The binder, a nanobody, covers a largely helical surface of its target, where acidic and basic side chains flank hydrophobic patches. The target is 2,4-dihydroxyhept-2-ene-1,7-dioic acid aldolase from Gammaproteobacteria, possibly just one domain of it.

Target sequence: MFQAQTTVQAQKADKYIKTLAKHFSKKVTVENNEGVSKIIFSMGTCKMTLNNDTISLHCESSHQDGLEVVKDIISSHLIMLKELRSISIEWQDEMLIKD

Starting design: QVQLVESGGGLVQAGDSLRLSCAASGRGFSLAPMGWFRQALGKEREFVAVITALSRRTYYTDSVKGRFTISRDNAKNTVYLQMNSLKPEDTAVYYCARDDYGLGGLDRPPSYFDYWGQGTQVTVSS

Predicted starting complex, target first:
């Protein structure tokens, strides 16, 4: 399993998570639980977790190329949000041992 | 108001090169993956190449790897397909496409692309 994590800070973090979840739900399954939204793509997943003014983003895929696609989808959509337009998104990648 | 207009097609001989261009209008070009598809007479439209928005990663169908190169120029809102070592099997109408949701990962069906150009004919004679 390939993973990547990042965090972003926004005063409208709660609104931004809801906006992104609603946007993606038009084409893919989004599981919403209080403060957490999981977007399920065909090539991987992204879990968005709200903690005050912080959005934690955790992407997973069983394939390295799938992980890179998920990261690109999420990054491109984050920078459409007003407070995040100019940020540089730094992903921390890791591979878990396959069982 | 996204519009995509392909150009650069034509009749060439096997082994020749062609460069296709796709001029895009409308907002958000720099944030959307862009792709090329082709449709030969009597066949379904098939994936050729895609380039992602931010990471600029490229993916190709197996039959064109090493011969075709997709690229983008965000300042000009343009996507290119450089086609080298053309074969008669490459004869098709080539379509530019835009993927606003980024869902065209490793499985790139046409249904994942939201906007399409009119197509440009490429004919490769032996």
């Amino acid at each position: 399993m390939f993973q990547a994590q990042t965090t972003v800070q926004a005063q409208k973090a709660d609104k931004y998570i809801k906006t992104l979840a609603k946007h993606f739900s038009k084409k893919v399954t989004v599981e919403n639980n209080e403060g957490v939204s999981k977007i399920i793509f065909s090539m991987g997943t992204c879990k968005m977790t709200l903690n005050n003014d912080t959005i934690s983003l955790h992407c997973e895929s069983s394939h390295q190329d799938g992980l890179e696609v998920v990261k690109d989808i999420i990054s491109s959509h984050l920078i459409m949000l007003k407070e995040l337009r100019s940020i540089s998104i730094e992903w921390q990648d890791e591979m878990l041992i396959k069982d | 108001q996204v519009q995509l207009v392909e150009s650069g097609g034509g009749l060439v001989q096997a082994g020749d090169s062609l460069r296709l261009s796709c001029a895009a209008s409308g907002r958000g070009f720099s944030l959307a993956p862009m792709g090329w598809f082709r449709q030969a007479l009597g066949k379904e439209r098939e994936f050729v190449a895609v380039i992602t928005a931010l990471s600029r990663r490229t993916y190709y169908t197996d039959s064109v790897k090493g011969r075709f190169t997709i690229s983008r120029d965000n300042a000009k809102n343009t996507v290119y397909l450089q086609m080298n070592s053309l074969k008669p099997e490459d004869t098709a109408v080539y379509y530019c496409a835009r993927d606003d949701y980024g869902l065209g990962g490793l499985d790139r069906p046409p249904s994942y692309f939201d906007y399409w150009g009119q197509g440009t004919q490429v004919t490769v004679s032996s």

All structures and binding effects here are computed predictions, not measurements, and could be mistaken. Numbering is sequential along each chain and follows no antibody scheme.

At the start, binder L31 in CDR1 rests on target I79 and M80. CDR2 lies along the helix bearing target D65 and D72, while CDR3 reaches target H23, K27, V28 and F41. Every edit is made to the running best, initially the starting design.

## Design 1: T52I/L54H/Y59R

Note on T52I/L54H/Y59R: predicted binding goes down. In CDR2, T52 grazes target D72, L54 lies against target D72, S75 and S76, and Y59 covers target D65 and V69. The variant cannot be placed reliably, so its contacts are unknown and no one edit can be blamed.

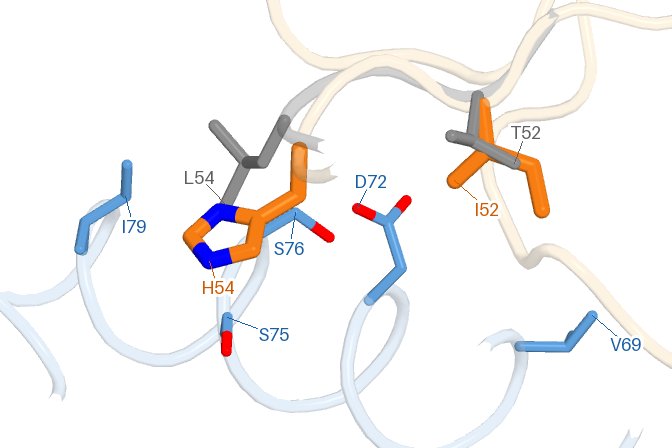
L54H and T52I laid onto the earlier pose near target D72, S75 and S76, with old side chains gray, new ones orange and target residues blue. Throughout, dashed lines are the polar contacts of just the one model drawn; the discussion ignores those that don't recur across predictions.

## Design 2: R57Q/Y59H/Y101V

For the R57Q/Y59H/Y101V variant, the predicted strength of binding shrinks. The edits remove the charge that pairs binder R57 with target D65, shrink the ring at 59, and take away the CDR3 ring resting on target H23 and K27. No dependable pose emerges to separate these effects.

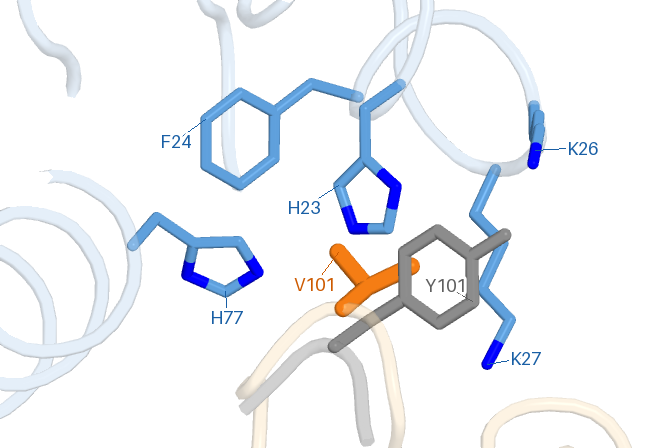
Y101V near target H23, F24, K26 and K27.

## Design 3: Y101T

Per the modelling, Y101T appears to compromise binding. This edit isolates position 101, and the binder again has no clear placement. Tyrosine offers a broad face to the ring of target H23 and the long stem of K27, which threonine is probably too short to cover.

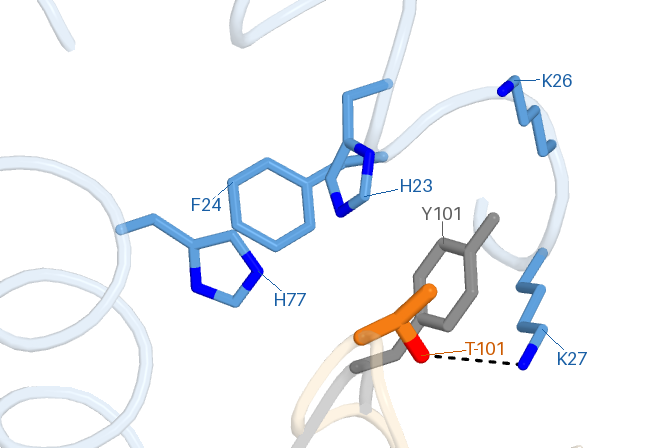
Y101T beside target H23, K26 and K27.

## Design 4: G28T/Y59F/D114E

Our model estimates that G28T/Y59F/D114E boosts binding, and it becomes the running best. Binder position 28, in CDR1, makes no lasting contact either way. F59, lacking the hydroxyl, stays on target D65 but leaves V69 in this pose. The longer E114 in CDR3 keeps the salt bridge to target K27. Elsewhere, binder T52 settles against target D72 and binder L103 leaves target F41. The gain belongs to the edits as a group.

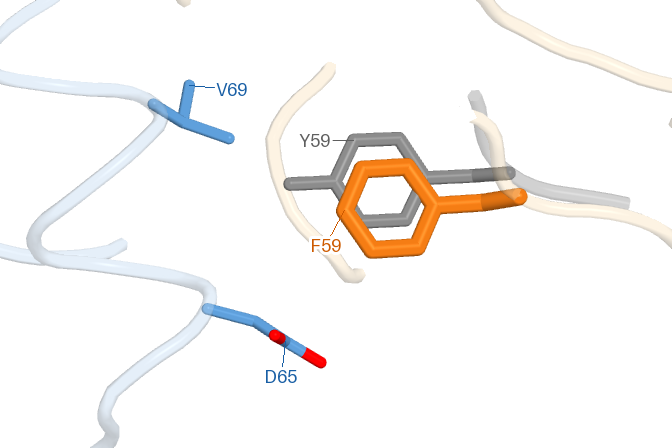
Y59F with target D65 and V69.

## Design 5: A53K/E114Q

Against the target, the A53K/E114Q form is predicted to perform far worse than the running best. Its pose is uncertain. Lysine adds bulk where binder A53 makes a backbone hydrogen bond to target D72, and neutral glutamine cannot form a salt bridge with target K27. Either could matter.

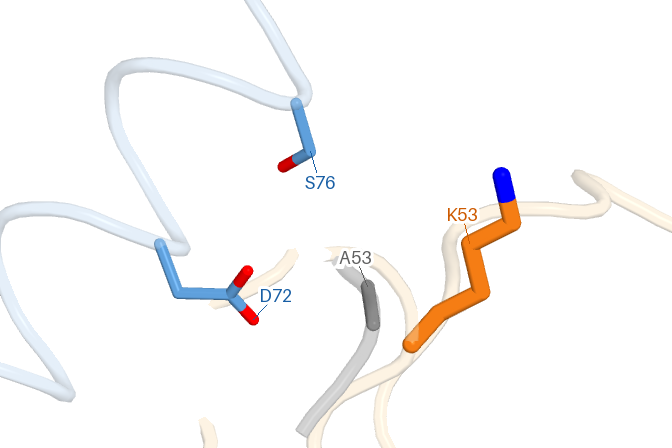
A53K near target D72 and S76.

## Design 6: Y101N

If the binder is given Y101N, it will likely bind the target far worse. No trustworthy pose remains. Like threonine, asparagine is small and polar, which strengthens the inference that target H23 and K27 favor a large, flat partner.

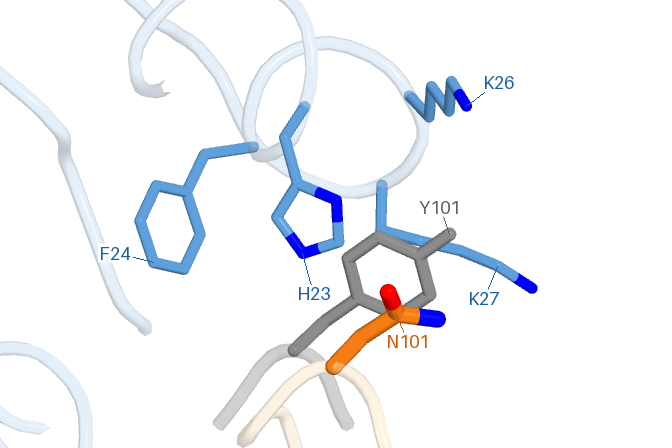
Y101N alongside target H23, F24, K26 and K27.

## Design 7: T52N

Note on T52N: predicted binding goes down sharply. Binder T52 sits against target D72, and the asparagine variant has no reliable placement. Both residues can hydrogen bond, so threonine's compact, branched shape may be what suits this spot.

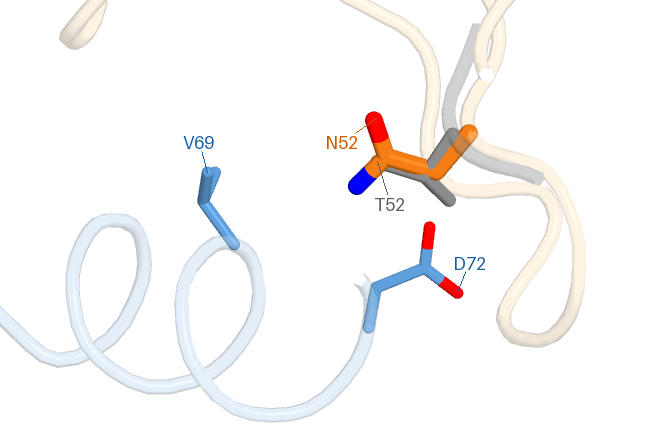
T52N next to target V69 and D72.

## Design 8: S55F/D100N/L106M

For the S55F/D100N/L106M variant, the predicted strength of binding persists, and the running best stands. F55 keeps the backbone bond to target D72 but trades serine's additional hydrogen bond for contact with target D72 and S75. In CDR3, position 100 goes from brushing target H23 and H77 to brushing K27. M106 only skims target H63, whereas leucine lies on H63, D65 and G66.

The pose shifts: binder T52 gains a hydrogen bond to target D72, binder R57 swaps target D65 for E68 as its salt bridge partner, and binder Y101 leaves target H23. Gains and losses may cancel.

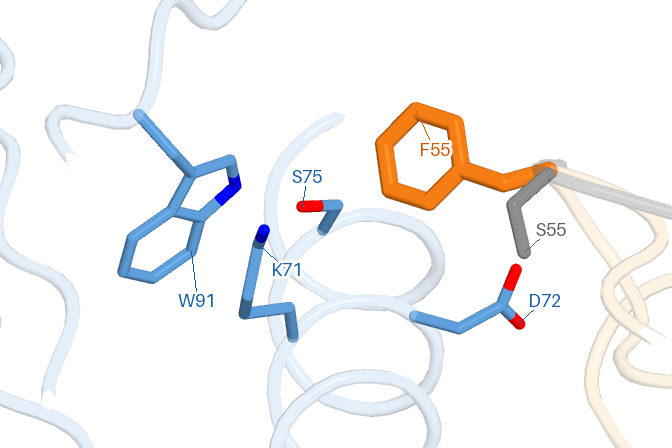
S55F among target K71, D72, S75 and W91.

## Design 9: L31P

Per the modelling, L31P appears to compromise binding. Proline retains the backbone hydrogen bond that binder L31 now makes to target S76, and adds contact with S76 and M80. However, binder S55 loses a hydrogen bond to target D72. Added local contact may not repay a disturbance in the neighboring loop.

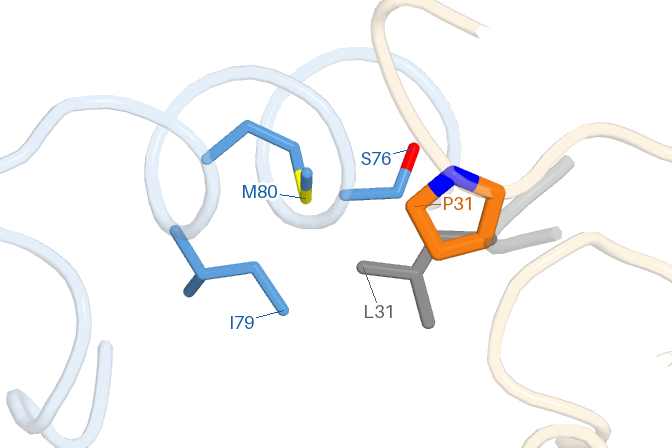
L31P with target S76, I79 and M80.

## Design 10: G105T

Our model estimates that G105T diminishes binding. This CDR3 glycine lightly touches target M43 and V69. Threonine presses on V69, and binder L103 regains target F41, but binder L106 comes off target H63 and D65. The new side chain may fill space at its neighbor's expense.

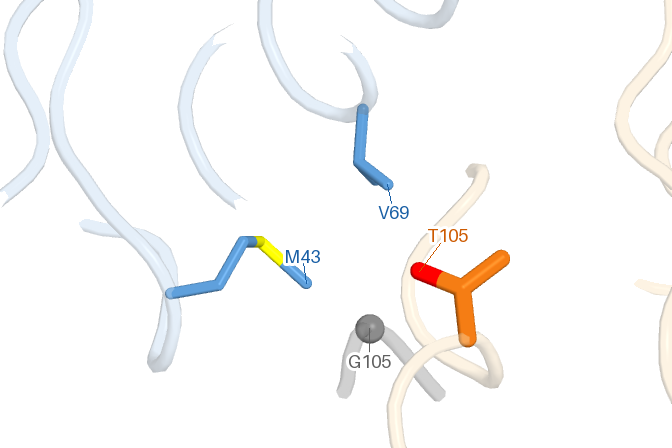
G105T near target M43 and V69.

## Design 11: G102N

Against the target, the G102N form is predicted to perform far worse than the running best. Binder G102, in CDR3, just reaches target M43 and I73, and the variant cannot be positioned with confidence. Asparagine may crowd this hydrophobic spot or disfavor a bend that glycine allows.

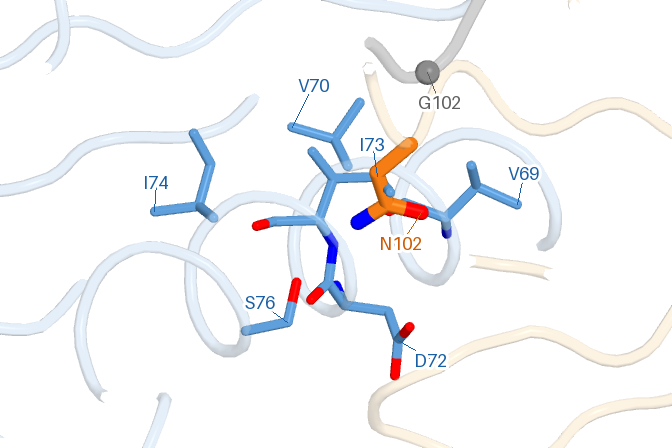
G102N laid onto the earlier pose near target V69, D72 and I73.

## Design 12: D100Y

If the binder is given D100Y, it will likely bind the target far worse. Binder D100 only grazes target H23 and H77, so lost contacts hardly explain why the pose becomes unreliable. Similarly sized asparagine is tolerated in design 8, which suggests that a bulky ring upsets CDR3.

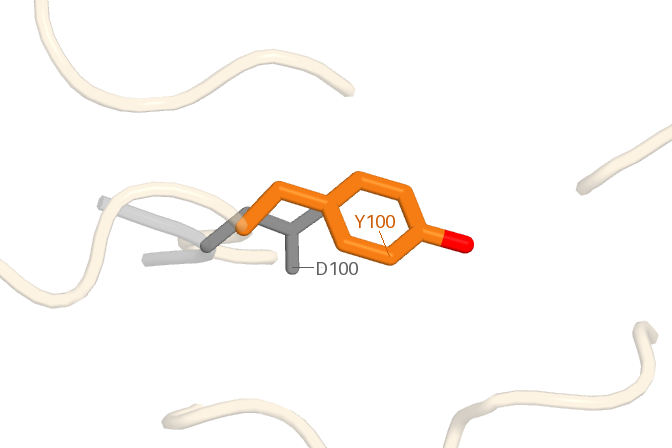
D100Y, with no target residue close enough to be drawn.

## Design 13: R57Q/F59D/G102Y

Note on R57Q/F59D/G102Y: predicted binding goes down steeply. No credible pose is found. Beside target D65, the binder loses a positive charge and swaps a ring for a potentially repelling carboxylate. It also gains bulk at 102, where asparagine alone is already costly. The effects cannot be separated.

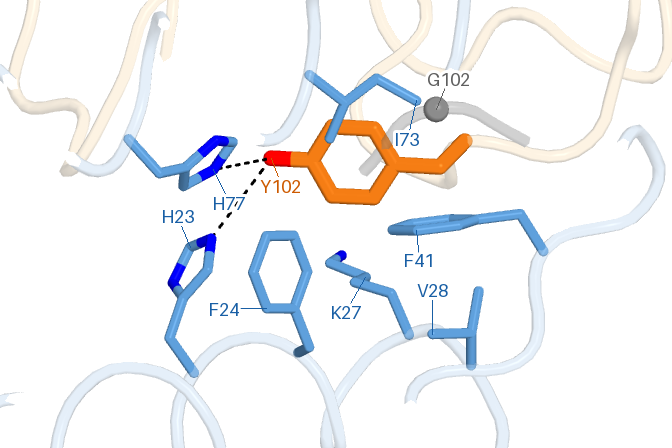
G102Y among target F24, F41, I73 and H77.

## Design 14: R57L/Y112S

For the R57L/Y112S variant, the predicted strength of binding grows, making it the running best. L57 gives up the salt bridge to target D65 but still rests on target E68, plausibly along its nonpolar stem. Position 112, in CDR3, has no persistent contact before or after. The salt bridge seems dispensable, though the contacts do not show which edit helps.

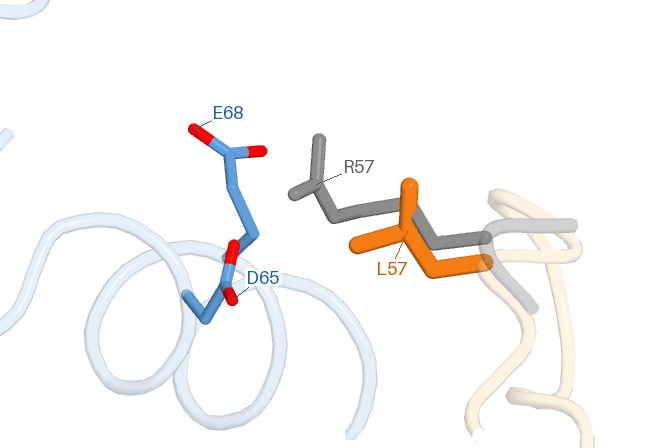
R57L with target D65 and E68.

## Design 15: L54Y/F59Y

Per the modelling, L54Y/F59Y appears to compromise binding. Y54 keeps leucine's contacts with target S75, S76 and I79 and its backbone bond to D72, while adding packing on D72 and a hydrogen bond to the backbone of target I89. Yet Y59 only skims target V69, where F59 now covers both D65 and V69. Binder S55 also loses a hydrogen bond to target D72, and binder L103 leaves target V28. These losses may outweigh the additions.

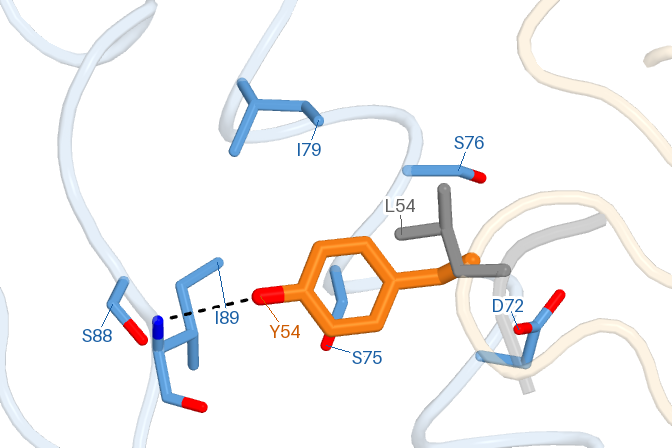
L54Y near target D72, S75, S76, I79 and I89.

## Design 16: T52N/S55H

Our model estimates that T52N/S55H diminishes binding. This time N52 stays against target D72, as threonine does. H55 lies on D72 and keeps the backbone bond, but lacks serine's additional hydrogen bond. That may hurt, although T52N alone is already unfavorable in design 7.

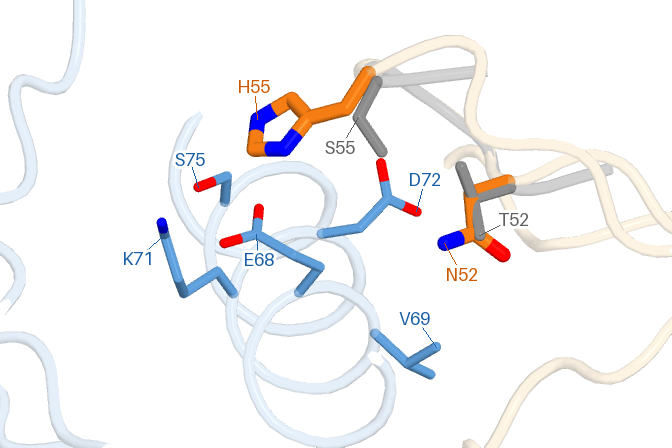
S55H and T52N near target E68, V69, D72 and S75.

## Design 17: P109G

Against the target, the P109G form is predicted to perform far better than the running best, and replaces it. Neither residue at this CDR3 position makes steady contact, but the pose shifts. Binder L31 trades its backbone bond to target S76 for packing on I79 and M80. Binder L103 regains target F41, while binder L106 leaves target D65. Replacing rigid proline with flexible glycine plausibly lets the loop seat its hydrophobic residues better.

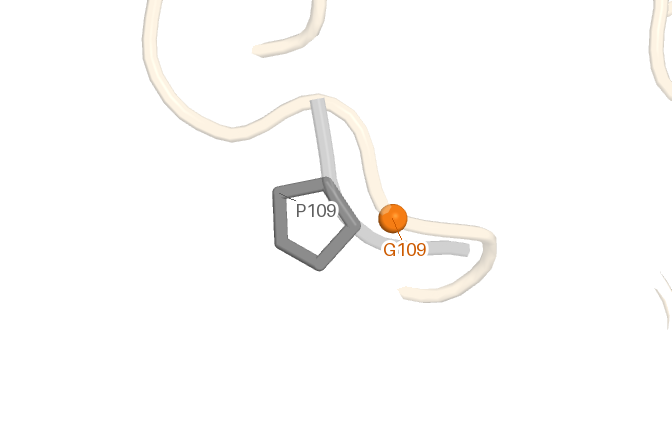
P109G, with no target residue near enough to be shown.

## What the predictions favor

The best design overall is design 17, which carries G28T/R57L/Y59F/P109G/Y112S/D114E. It has a confidently modelled interface and is predicted to bind far better than the starting design.

Final design: QVQLVESGGGLVQAGDSLRLSCAASGRTFSLAPMGWFRQALGKEREFVAVITALSRLTFYTDSVKGRFTISRDNAKNTVYLQMNSLKPEDTAVYYCARDDYGLGGLDRGPSSFEYWGQGTQVTVSS

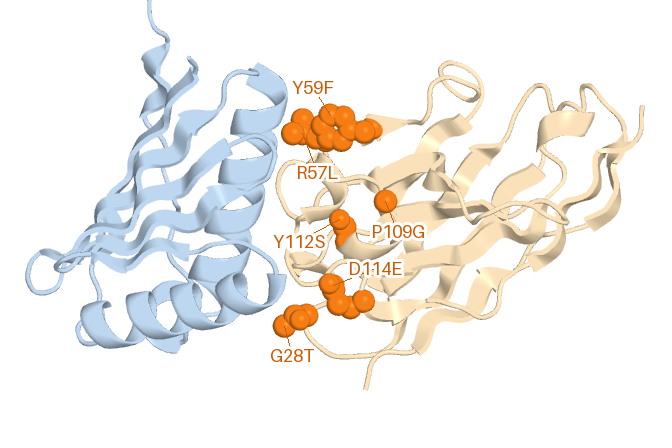
The whole final complex, with the target pale blue, the binder pale orange and side chains that differ from the start as orange spheres.

In CDR2, the predictions favor a hydrogen-bonding cradle for target D72, made from the backbone of binder residues 53 to 55 and the small hydroxyl side chain of S55, with T52 retained nearby. Nonpolar side chains surround it: binder L54 on target S75, S76 and I79, binder L57 on target E68, and binder F59 on target D65 and V69. From CDR1, L31 covers target I79 and M80.

In CDR3, they favor a large aromatic residue at 101 against target H23, K26 and K27, and an acid at 114 paired with K27. Leucines at binder 103 and 106 together cover target V28, F41 and V69. Binder D100, D107 and S111 add hydrogen bonds to target H77, S42 and K27, respectively. Glycine is preferred at 102, 105 and 109.

The predictions argue against small residues at 101, a bulky ring at 100, asparagine at 52 and proline at 31. They also caution against gaining a local contact at the cost of others, particularly the hydrogen bonds to target D72.